# Redesigning an antibody against transthyretin-like protein 5

Our target is transthyretin-like protein 5 from *Caenorhabditis elegans*: LIGNTQSAGVRGKLICNGKPAVGVLVKLYDDDRGIDADDLMASGKTNGNGDFEISGHEDEVTPIDPKLNIYHDCNDGIKPCQRKFTIKIPDSYINKGKTVRNIYDAGVIQLAGSFPGEGRDCLH

Our starting antibody Fv, numbered sequentially along each chain: VH: QVQLVQSGAEVKKPGASVKVSCKASGYKFALHKMHWVRQAPGQGLEWMGYIDLQDGDTKYNEKFKGKATMTSDTSASTAYMELSSLRSDDTAVYYCARASDEDHGFHYWGQGTTVTVSS VL: DIVMTQSPSTLSASVGDRVTITCKASQSVDKYLAWYQQKPGKAPKLLISDANKLQSGVPSRFSGSGSGTEFTLTISSLQPDDFATYFCQQVEILPLTFGQGTKLEIK

Modelled complex:
Amino acid sequence: LIGNTQSAGVRGKLICNGKPAVGVLVKLYDDDRGIDADDLMASGKTNGNGDFEISGHEDEVTPIDPKLNIYHDCNDGIKPCQRKFTIKIPDSYINKGKTVRNIYDAGVIQLAGSFPGEGRDCLH
Amino acid sequence: QVQLVQSGAEVKKPGASVKVSCKASGYKFALHKMHWVRQAPGQGLEWMGYIDLQDGDTKYNEKFKGKATMTSDTSASTAYMELSSLRSDDTAVYYCARASDEDHGFHYWGQGTTVTVSS
Amino acid sequence: DIVMTQSPSTLSASVGDRVTITCKASQSVDKYLAWYQQKPGKAPKLLISDANKLQSGVPSRFSGSGSGTEFTLTISSLQPDDFATYFCQQVEILPLTFGQGTKLEIK
Repeated sequence: LIGNTQSAGVRGKLICNGKPAVGVLVKLYDDDRGIDADDLMASGKTNGNGDFEISGHEDEVTPIDPKLNIYHDCNDGIKPCQRKFTIKIPDSYINKGKTVRNIYDAGVIQLAGSFPGEGRDCLH
Repeated sequence: QVQLVQSGAEVKKPGASVKVSCKASGYKFALHKMHWVRQAPGQGLEWMGYIDLQDGDTKYNEKFKGKATMTSDTSASTAYMELSSLRSDDTAVYYCARASDEDHGFHYWGQGTTVTVSS
Repeated sequence: DIVMTQSPSTLSASVGDRVTITCKASQSVDKYLAWYQQKPGKAPKLLISDANKLQSGVPSRFSGSGSGTEFTLTISSLQPDDFATYFCQQVEILPLTFGQGTKLEIK
């Protein structure tokens, strides 16, 4: 083994203007992995209630640095590329091994607002 | 290590079709999008579209709607692009490409597949 | 579609030169601009993302700048390995579009 298997999980509910935000892409990344390594740990979409729960694992010699990217179209009109923002997963929610014991609850997130560091995405 | 390995060169007659494959390794294939880019001889690069490998959803550059069909086989970690009703101006190198993990650019490319359409 | 126009189309330079390639977008693409290097018979290689973010493993002599509609790629001290064709690409709006390319040749 080159590194130690580590895992993280995250759940939440996404709403847009009071309604469930359905089919919203969420991706869990391990930030700052080396070039040619896949930083993506998990990917999913919100269900009919706007809920998501995803978890993933990576093998790495140093602690992983998990974060969640959310790609959505709330208040975005007909623009083809999505709004994107990031939530850092606290270090206390990093698990040894492939099994996620403590899932980070991101709570209910109102997508209609704006978020620090928000950008756009056509590629992911 | 992420790798994209494409099928070999093809020589076709006008009116035929061709299916180019792009076999991925070193990452969680089904969680990403696969993009396709073409380069005609001596020309620049043109984005053709993508397939979302998680659910099979596609987005095509309007220029290539009706010409290109993007599909996948997740169990084989392989994306496909089929070109139909080939014409001589479909002669090009076709690349598959994957975006960087979080950056806004294509870090990962297949080696390219040359498709030649000649009468 | 956003038209990306590169200049010059061909650039002749010597090892050690400082070279600059420009890319103009027909409308604002904010920071969502990438630069690629391509050698004959090879796939493009990503050099710069987000207008100025140098990719891991790319020599520090490469840099990018600009936002909105005008962008530049600079090679501060040209090396033999840098003779290639360079493309810009906007990634803000679908369809994604590339510049027509700039061929950097040895003088």

Every structure and binding change here is a computer prediction, not an observation.

## The first loops of each chain and their neighbors

We begin with H:Lys28 to Val and L:Tyr32 to Glu (H: means heavy chain, L: light chain, and target residues have no prefix). The lysine hydrogen-bonds with Asp38 and Leu40, touches Met41 and forms a salt bridge with Glu58. The tyrosine lies against Arg120 and bonds to its backbone. Predicted binding is reduced, so the starting design remains our incumbent, the best so far. No reliable complex emerges, though losing either set of contacts could be responsible.

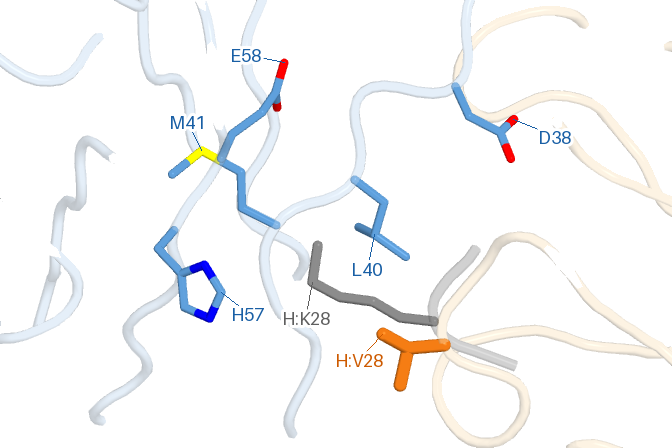
H:Lys28 (gray) to Val (orange), with target residues Asp38, Leu40, Met41 and Glu58 in blue. The close-ups each come from a single predicted structure, whose polar contacts are dashed; the text counts only contacts that most of the models share.

Next come H:Tyr27 to Asn and H:His104 to Trp. The tyrosine rests on Asp38, and the histidine hydrogen-bonds to the Arg120 backbone. The calculation disfavors this mutant. With its placement uncertain, we can only suspect lost packing or crowding by tryptophan.

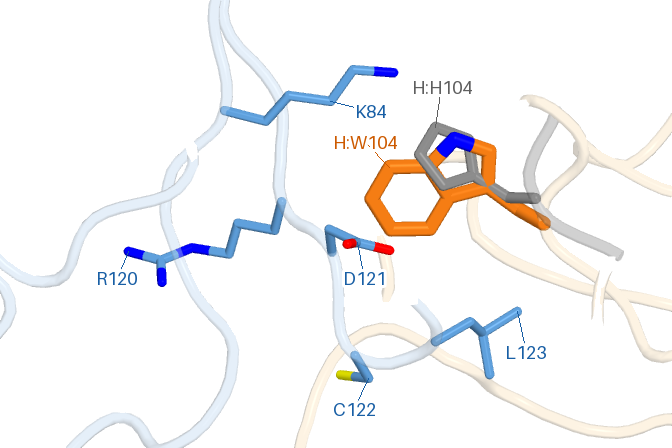
H:His104 to Trp, with target residues Arg120, Asp121, Cys122 and Leu123.

Now take H:Gln54 to Ser and H:Asp103 to Ser. The glutamine hydrogen-bonds to Ser43, and the aspartate's backbone to His124. Predicted binding is essentially unchanged, and we keep the incumbent. Both serines merely graze those partners, suggesting that neither bond is indispensable here.

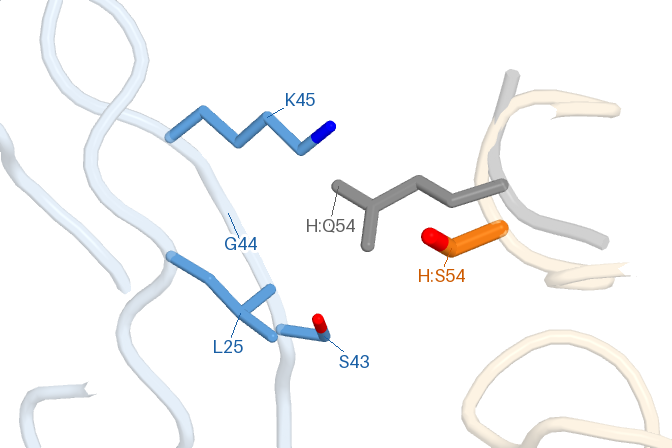
H:Gln54 to Ser, with target residues Ser43, Gly44 and Lys45.

## The third loops, CDR-H3 and CDR-L3

Consider H:Asp101 to Tyr and H:Glu102 to His. The aspartate hydrogen-bonds with Tyr29, Asp39 and His124, while the glutamate touches Tyr29 and pairs with Lys67. Both also sit near target acids. Predicted affinity decreases sharply, and there is no dependable structure to inspect. Perhaps their polar contacts are worth more than any relief from charge repulsion, or the rings do not fit.

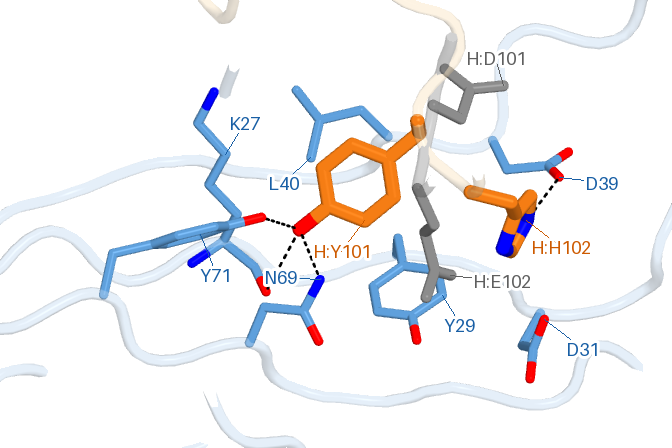
H:Asp101 to Tyr and H:Glu102 to His, with target residues Tyr29, Asp31, Asp39 and Asn69.

What about H:Ser100 to Gly with L:Glu92 to Tyr? The serine's backbone bonds to His124, and the glutamate only brushes Cys81, Arg120 and Cys122. This mutant is predicted to bind far better and becomes the incumbent. Glycine keeps the backbone bond, and tyrosine settles against Arg120. Aromatic rings suit arginine's flat, charged group, and glycine may ease the loop's geometry, but we cannot divide the credit.

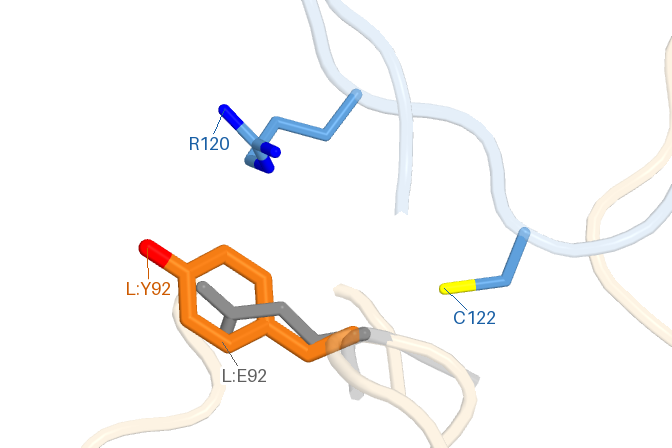
L:Glu92 to Tyr, with target residues Arg120 and Cys122.

On that background come H:His104 to Asn and L:Leu94 to Tyr. The histidine now just skims Arg120, Asp121 and Leu123, while the leucine lies against Pro80, Cys81 and Cys122. Predicted binding is improved, and both mutations go forward. The asparagine remains peripheral. The tyrosine covers both cysteines and hydrogen-bonds to the Cys122 backbone, which leucine's side chain cannot do, a plausible source of the gain.

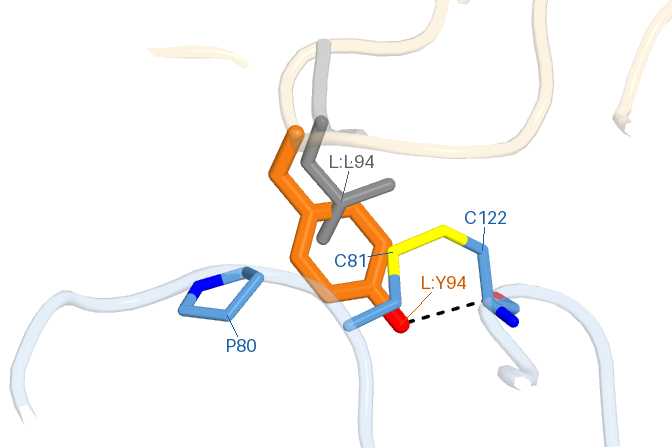
L:Leu94 to Tyr, with target residues Pro80, Cys81 and Cys122.

## Around Arg120 and the stretch from Asp38 to Gly44

Here we have H:His32 to Arg and the reversal L:Tyr92 to Glu. The histidine contacts Leu40, and the tyrosine Arg120. The calculation has no clear preference, so the incumbent stays. Arginine keeps Leu40 and adds a salt bridge to Asp38, while glutamate bonds with Cys81, backbone to backbone. The new bridge may offset the lost ring, or H:Gly100 may have supplied much of the earlier gain.

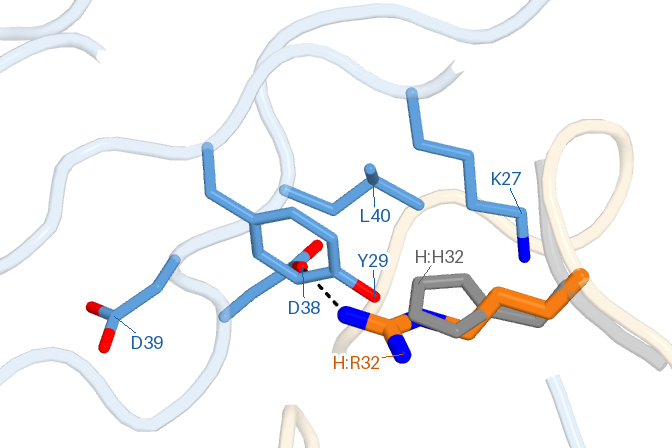
H:His32 to Arg, with target residues Lys27, Asp38 and Leu40.

Another mutant pairs H:Gln54 to Asn with L:Tyr32 to Lys. The glutamine bonds to Ser43 and the Gly44 backbone, and the tyrosine holds Arg120. Predicted affinity decreases. The shorter asparagine loses those bonds, while lysine keeps the Arg120 contacts. Since serine seemed tolerated at H:54, we might suspect the exchange of a ring for a positive charge beside arginine.

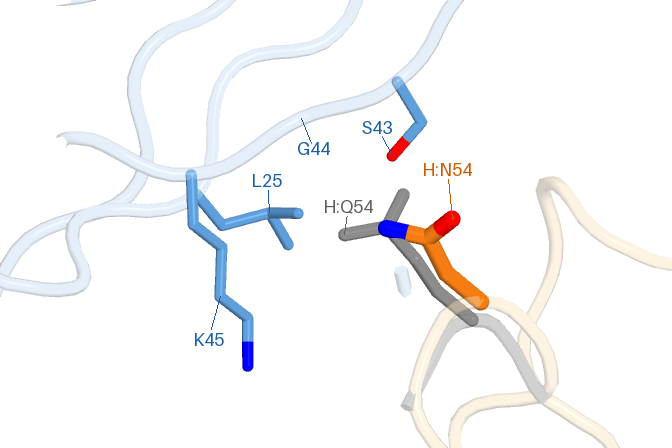
H:Gln54 to Asn, with target residues Ser43, Gly44 and Lys45.

## The target's C-terminal tail and the Pro80 loop

Turn to H:Ala99 to Thr and H:Asp103 to Gln. The alanine nestles against Leu123 and His124, and the aspartate's backbone bonds to His124. This pair is strongly disfavored by the calculation. Threonine retains only Leu123, glutamine loses the bond, and the antibody shifts on the target. A branched side chain may be too bulky at H:99, although that mutation is never tested alone.

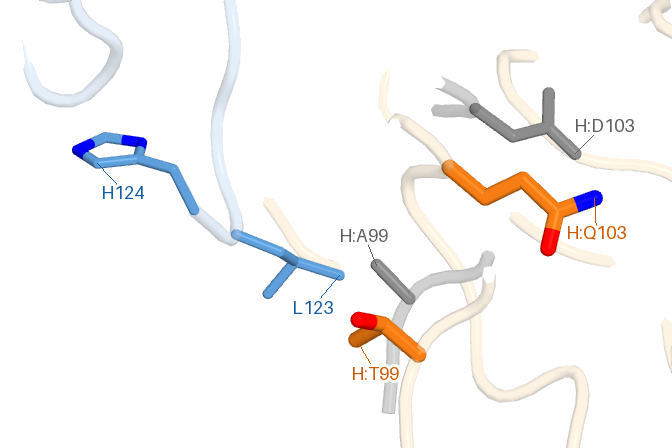
H:Ala99 to Thr and H:Asp103 to Gln, with target residues Leu123 and His124.

The same aspartate changes in H:Asp103 to Glu, joined by L:Ile93 to Tyr, where isoleucine touches Pro80. Predicted affinity increases, giving us a new incumbent. Glutamate preserves the backbone bond to His124, and tyrosine spans Lys79 as well as Pro80. Elsewhere, L:Tyr94 gains a backbone bond with Lys79, and H:Asp57 a salt bridge with Lys45. Broader coverage of the Pro80 loop may help, though either mutation could contribute.

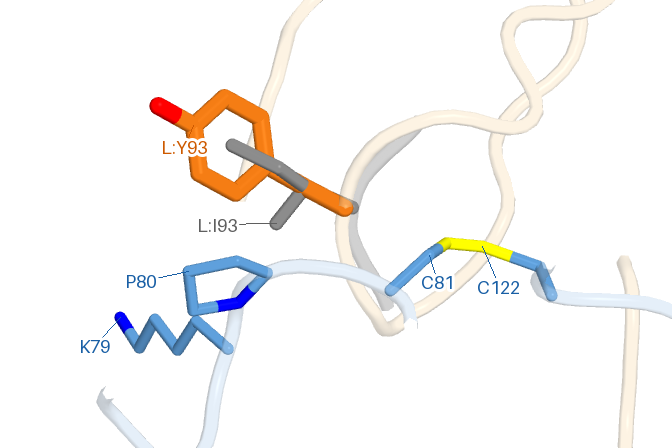
L:Ile93 to Tyr, with target residues Lys79, Pro80 and Cys81.

## CDR-H1 and the surface around Cys122

Now look at H:His32 to Glu with L:Leu96 to Val. The histidine bonds to Asp38 and touches Leu40, and the leucine meets Cys122. The mutant is predicted to bind worse. Glutamate finds a salt bridge with Lys27 but sits near the like-charged Asp38, and neighboring H:Leu31 loses its contacts with Lys27 and Leu40. Valine still reaches Cys122. Repulsion or the smaller hydrophobic side chain could be to blame.

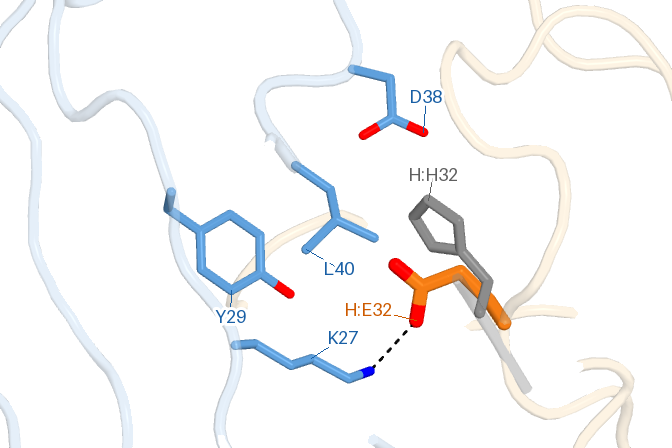
H:His32 to Glu, with target residues Lys27, Tyr29, Asp38 and Leu40.

H:His32 to Glu appears again, now with H:Leu53 to Asn, at a position without lasting target contact. Predicted binding is about unchanged, and the incumbent holds. Glutamate again pairs with Lys27, this time without the close approach to Asp38, and asparagine stays uninvolved. So glutamate can apparently be accommodated, which casts suspicion on L:Val96 in the previous mutant.

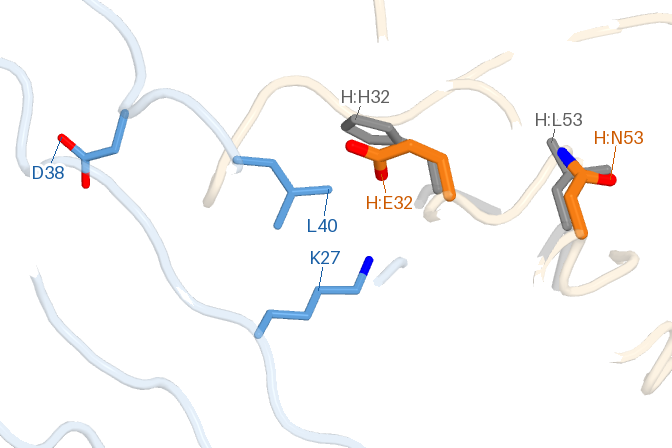
H:His32 to Glu and H:Leu53 to Asn, with target residues Lys27, Asp38 and Leu40.

Then we have H:Tyr27 to Glu and H:Tyr50 to Met. The first ring rests on Asp38, and the second hardly reaches Cys122. Predicted binding is probably reduced, and neither mutation is kept. Glutamate makes no persistent contact, and methionine is as marginal as its predecessor. Lost packing against Asp38 would also fit the earlier asparagine mutant at H:27.

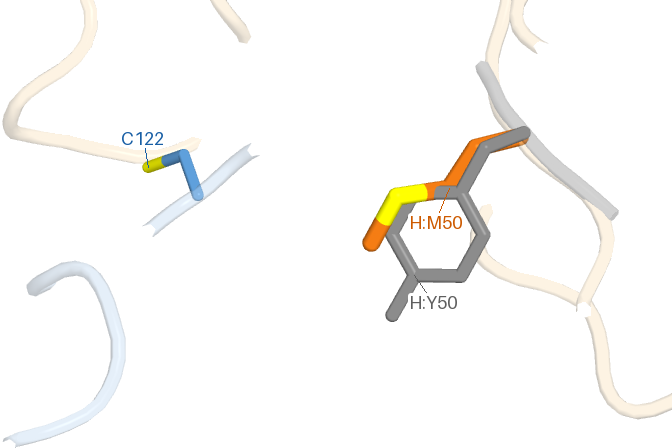
H:Tyr50 to Met, with target residue Cys122.

## The Arg120 segment and the Ser43 strand

Take H:Glu103 to His with L:Tyr32 to Gln. The glutamate's backbone bonds to His124, and the tyrosine lies across Gly119 and Arg120. The calculation favors the incumbent over this mutant. Histidine loses the bond, glutamine keeps Arg120 but not Gly119, and salt bridges to Lys45 and Lys67 disappear elsewhere. As with the other replacements of L:Tyr32, the missing ring may matter.

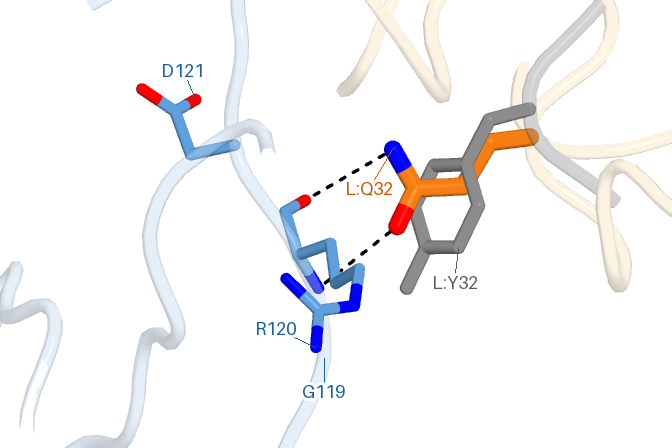
L:Tyr32 to Gln, with target residues Gly119, Arg120 and Asp121.

And what of H:Leu31 to Asn with H:Gln54 to Tyr? The leucine sits against Leu40, Ala42 and Ser43, its backbone bonded to Lys27, while the glutamine bonds to Ser43. Predicted affinity decreases. Yet asparagine keeps those contacts and adds a backbone bond to Ser43, and tyrosine trades glutamine's bond for packing from Ser43 to Lys45. The contacts offer no clear explanation, though burying a polar amide or losing the bridge from H:Asp57 to Lys45 could be costly.

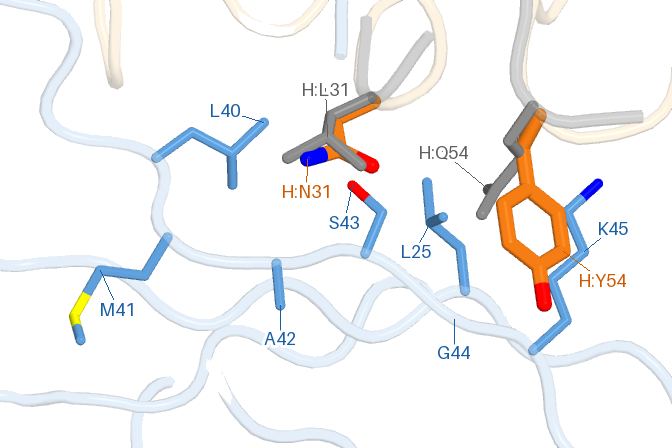
H:Leu31 to Asn and H:Gln54 to Tyr, with target residues Leu40, Ala42, Ser43 and Lys45.

## The whole interface

Our best design carries H:Ser100 to Gly, H:Asp103 to Glu, H:His104 to Asn, L:Glu92 to Tyr, L:Ile93 to Tyr and L:Leu94 to Tyr. It is predicted to bind far better than the starting antibody, with a confidently modelled interface.

Here is its sequence: VH: QVQLVQSGAEVKKPGASVKVSCKASGYKFALHKMHWVRQAPGQGLEWMGYIDLQDGDTKYNEKFKGKATMTSDTSASTAYMELSSLRSDDTAVYYCARAGDEENGFHYWGQGTTVTVSS VL: DIVMTQSPSTLSASVGDRVTITCKASQSVDKYLAWYQQKPGKAPKLLISDANKLQSGVPSRFSGSGSGTEFTLTISSLQPDDFATYFCQQVYYYPLTFGQGTKLEIK

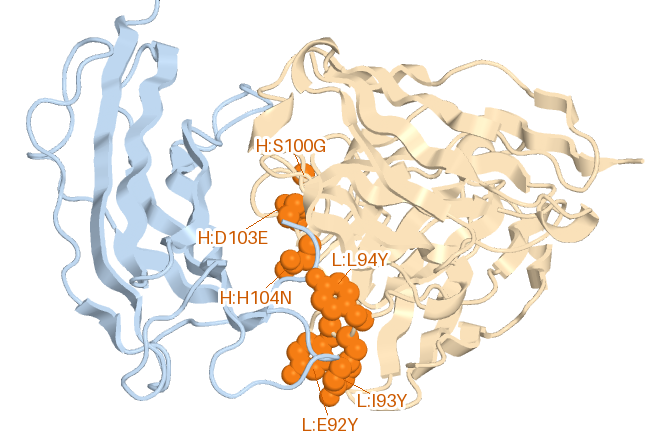
The final complex, with the target pale blue, the binder pale orange and the mutated side chains as orange spheres.

So what does this target want? Because the mutations come in pairs, our lessons about single positions are inferences. The predictions favor tyrosines at L:92, L:93 and L:94, covering Lys79 to Cys81, Arg120 and Cys122, with L:Tyr32 retained beside Arg120. Around the target's tail, they favor small residues at H:99 and H:100, supported by hydrophobic H:Phe106, L:Val91 and L:Leu96. An acid at H:103 goes with keeping the backbone bond to His124.

They also favor retaining H:Asp101 and H:Glu102 near Tyr29 and Lys67, and the best model places CDR-H2 aspartates around Lys45. Along Asp38 to Ser43, it keeps aromatic H:Tyr27, hydrophobic H:Leu31 and positive H:Lys28, which reaches Glu58. H:32 and H:54 appear to allow some variation.

The predictions argue against extra bulk at H:99, rings replacing the acidic pair at H:101 and H:102, and charged or amide side chains at L:32.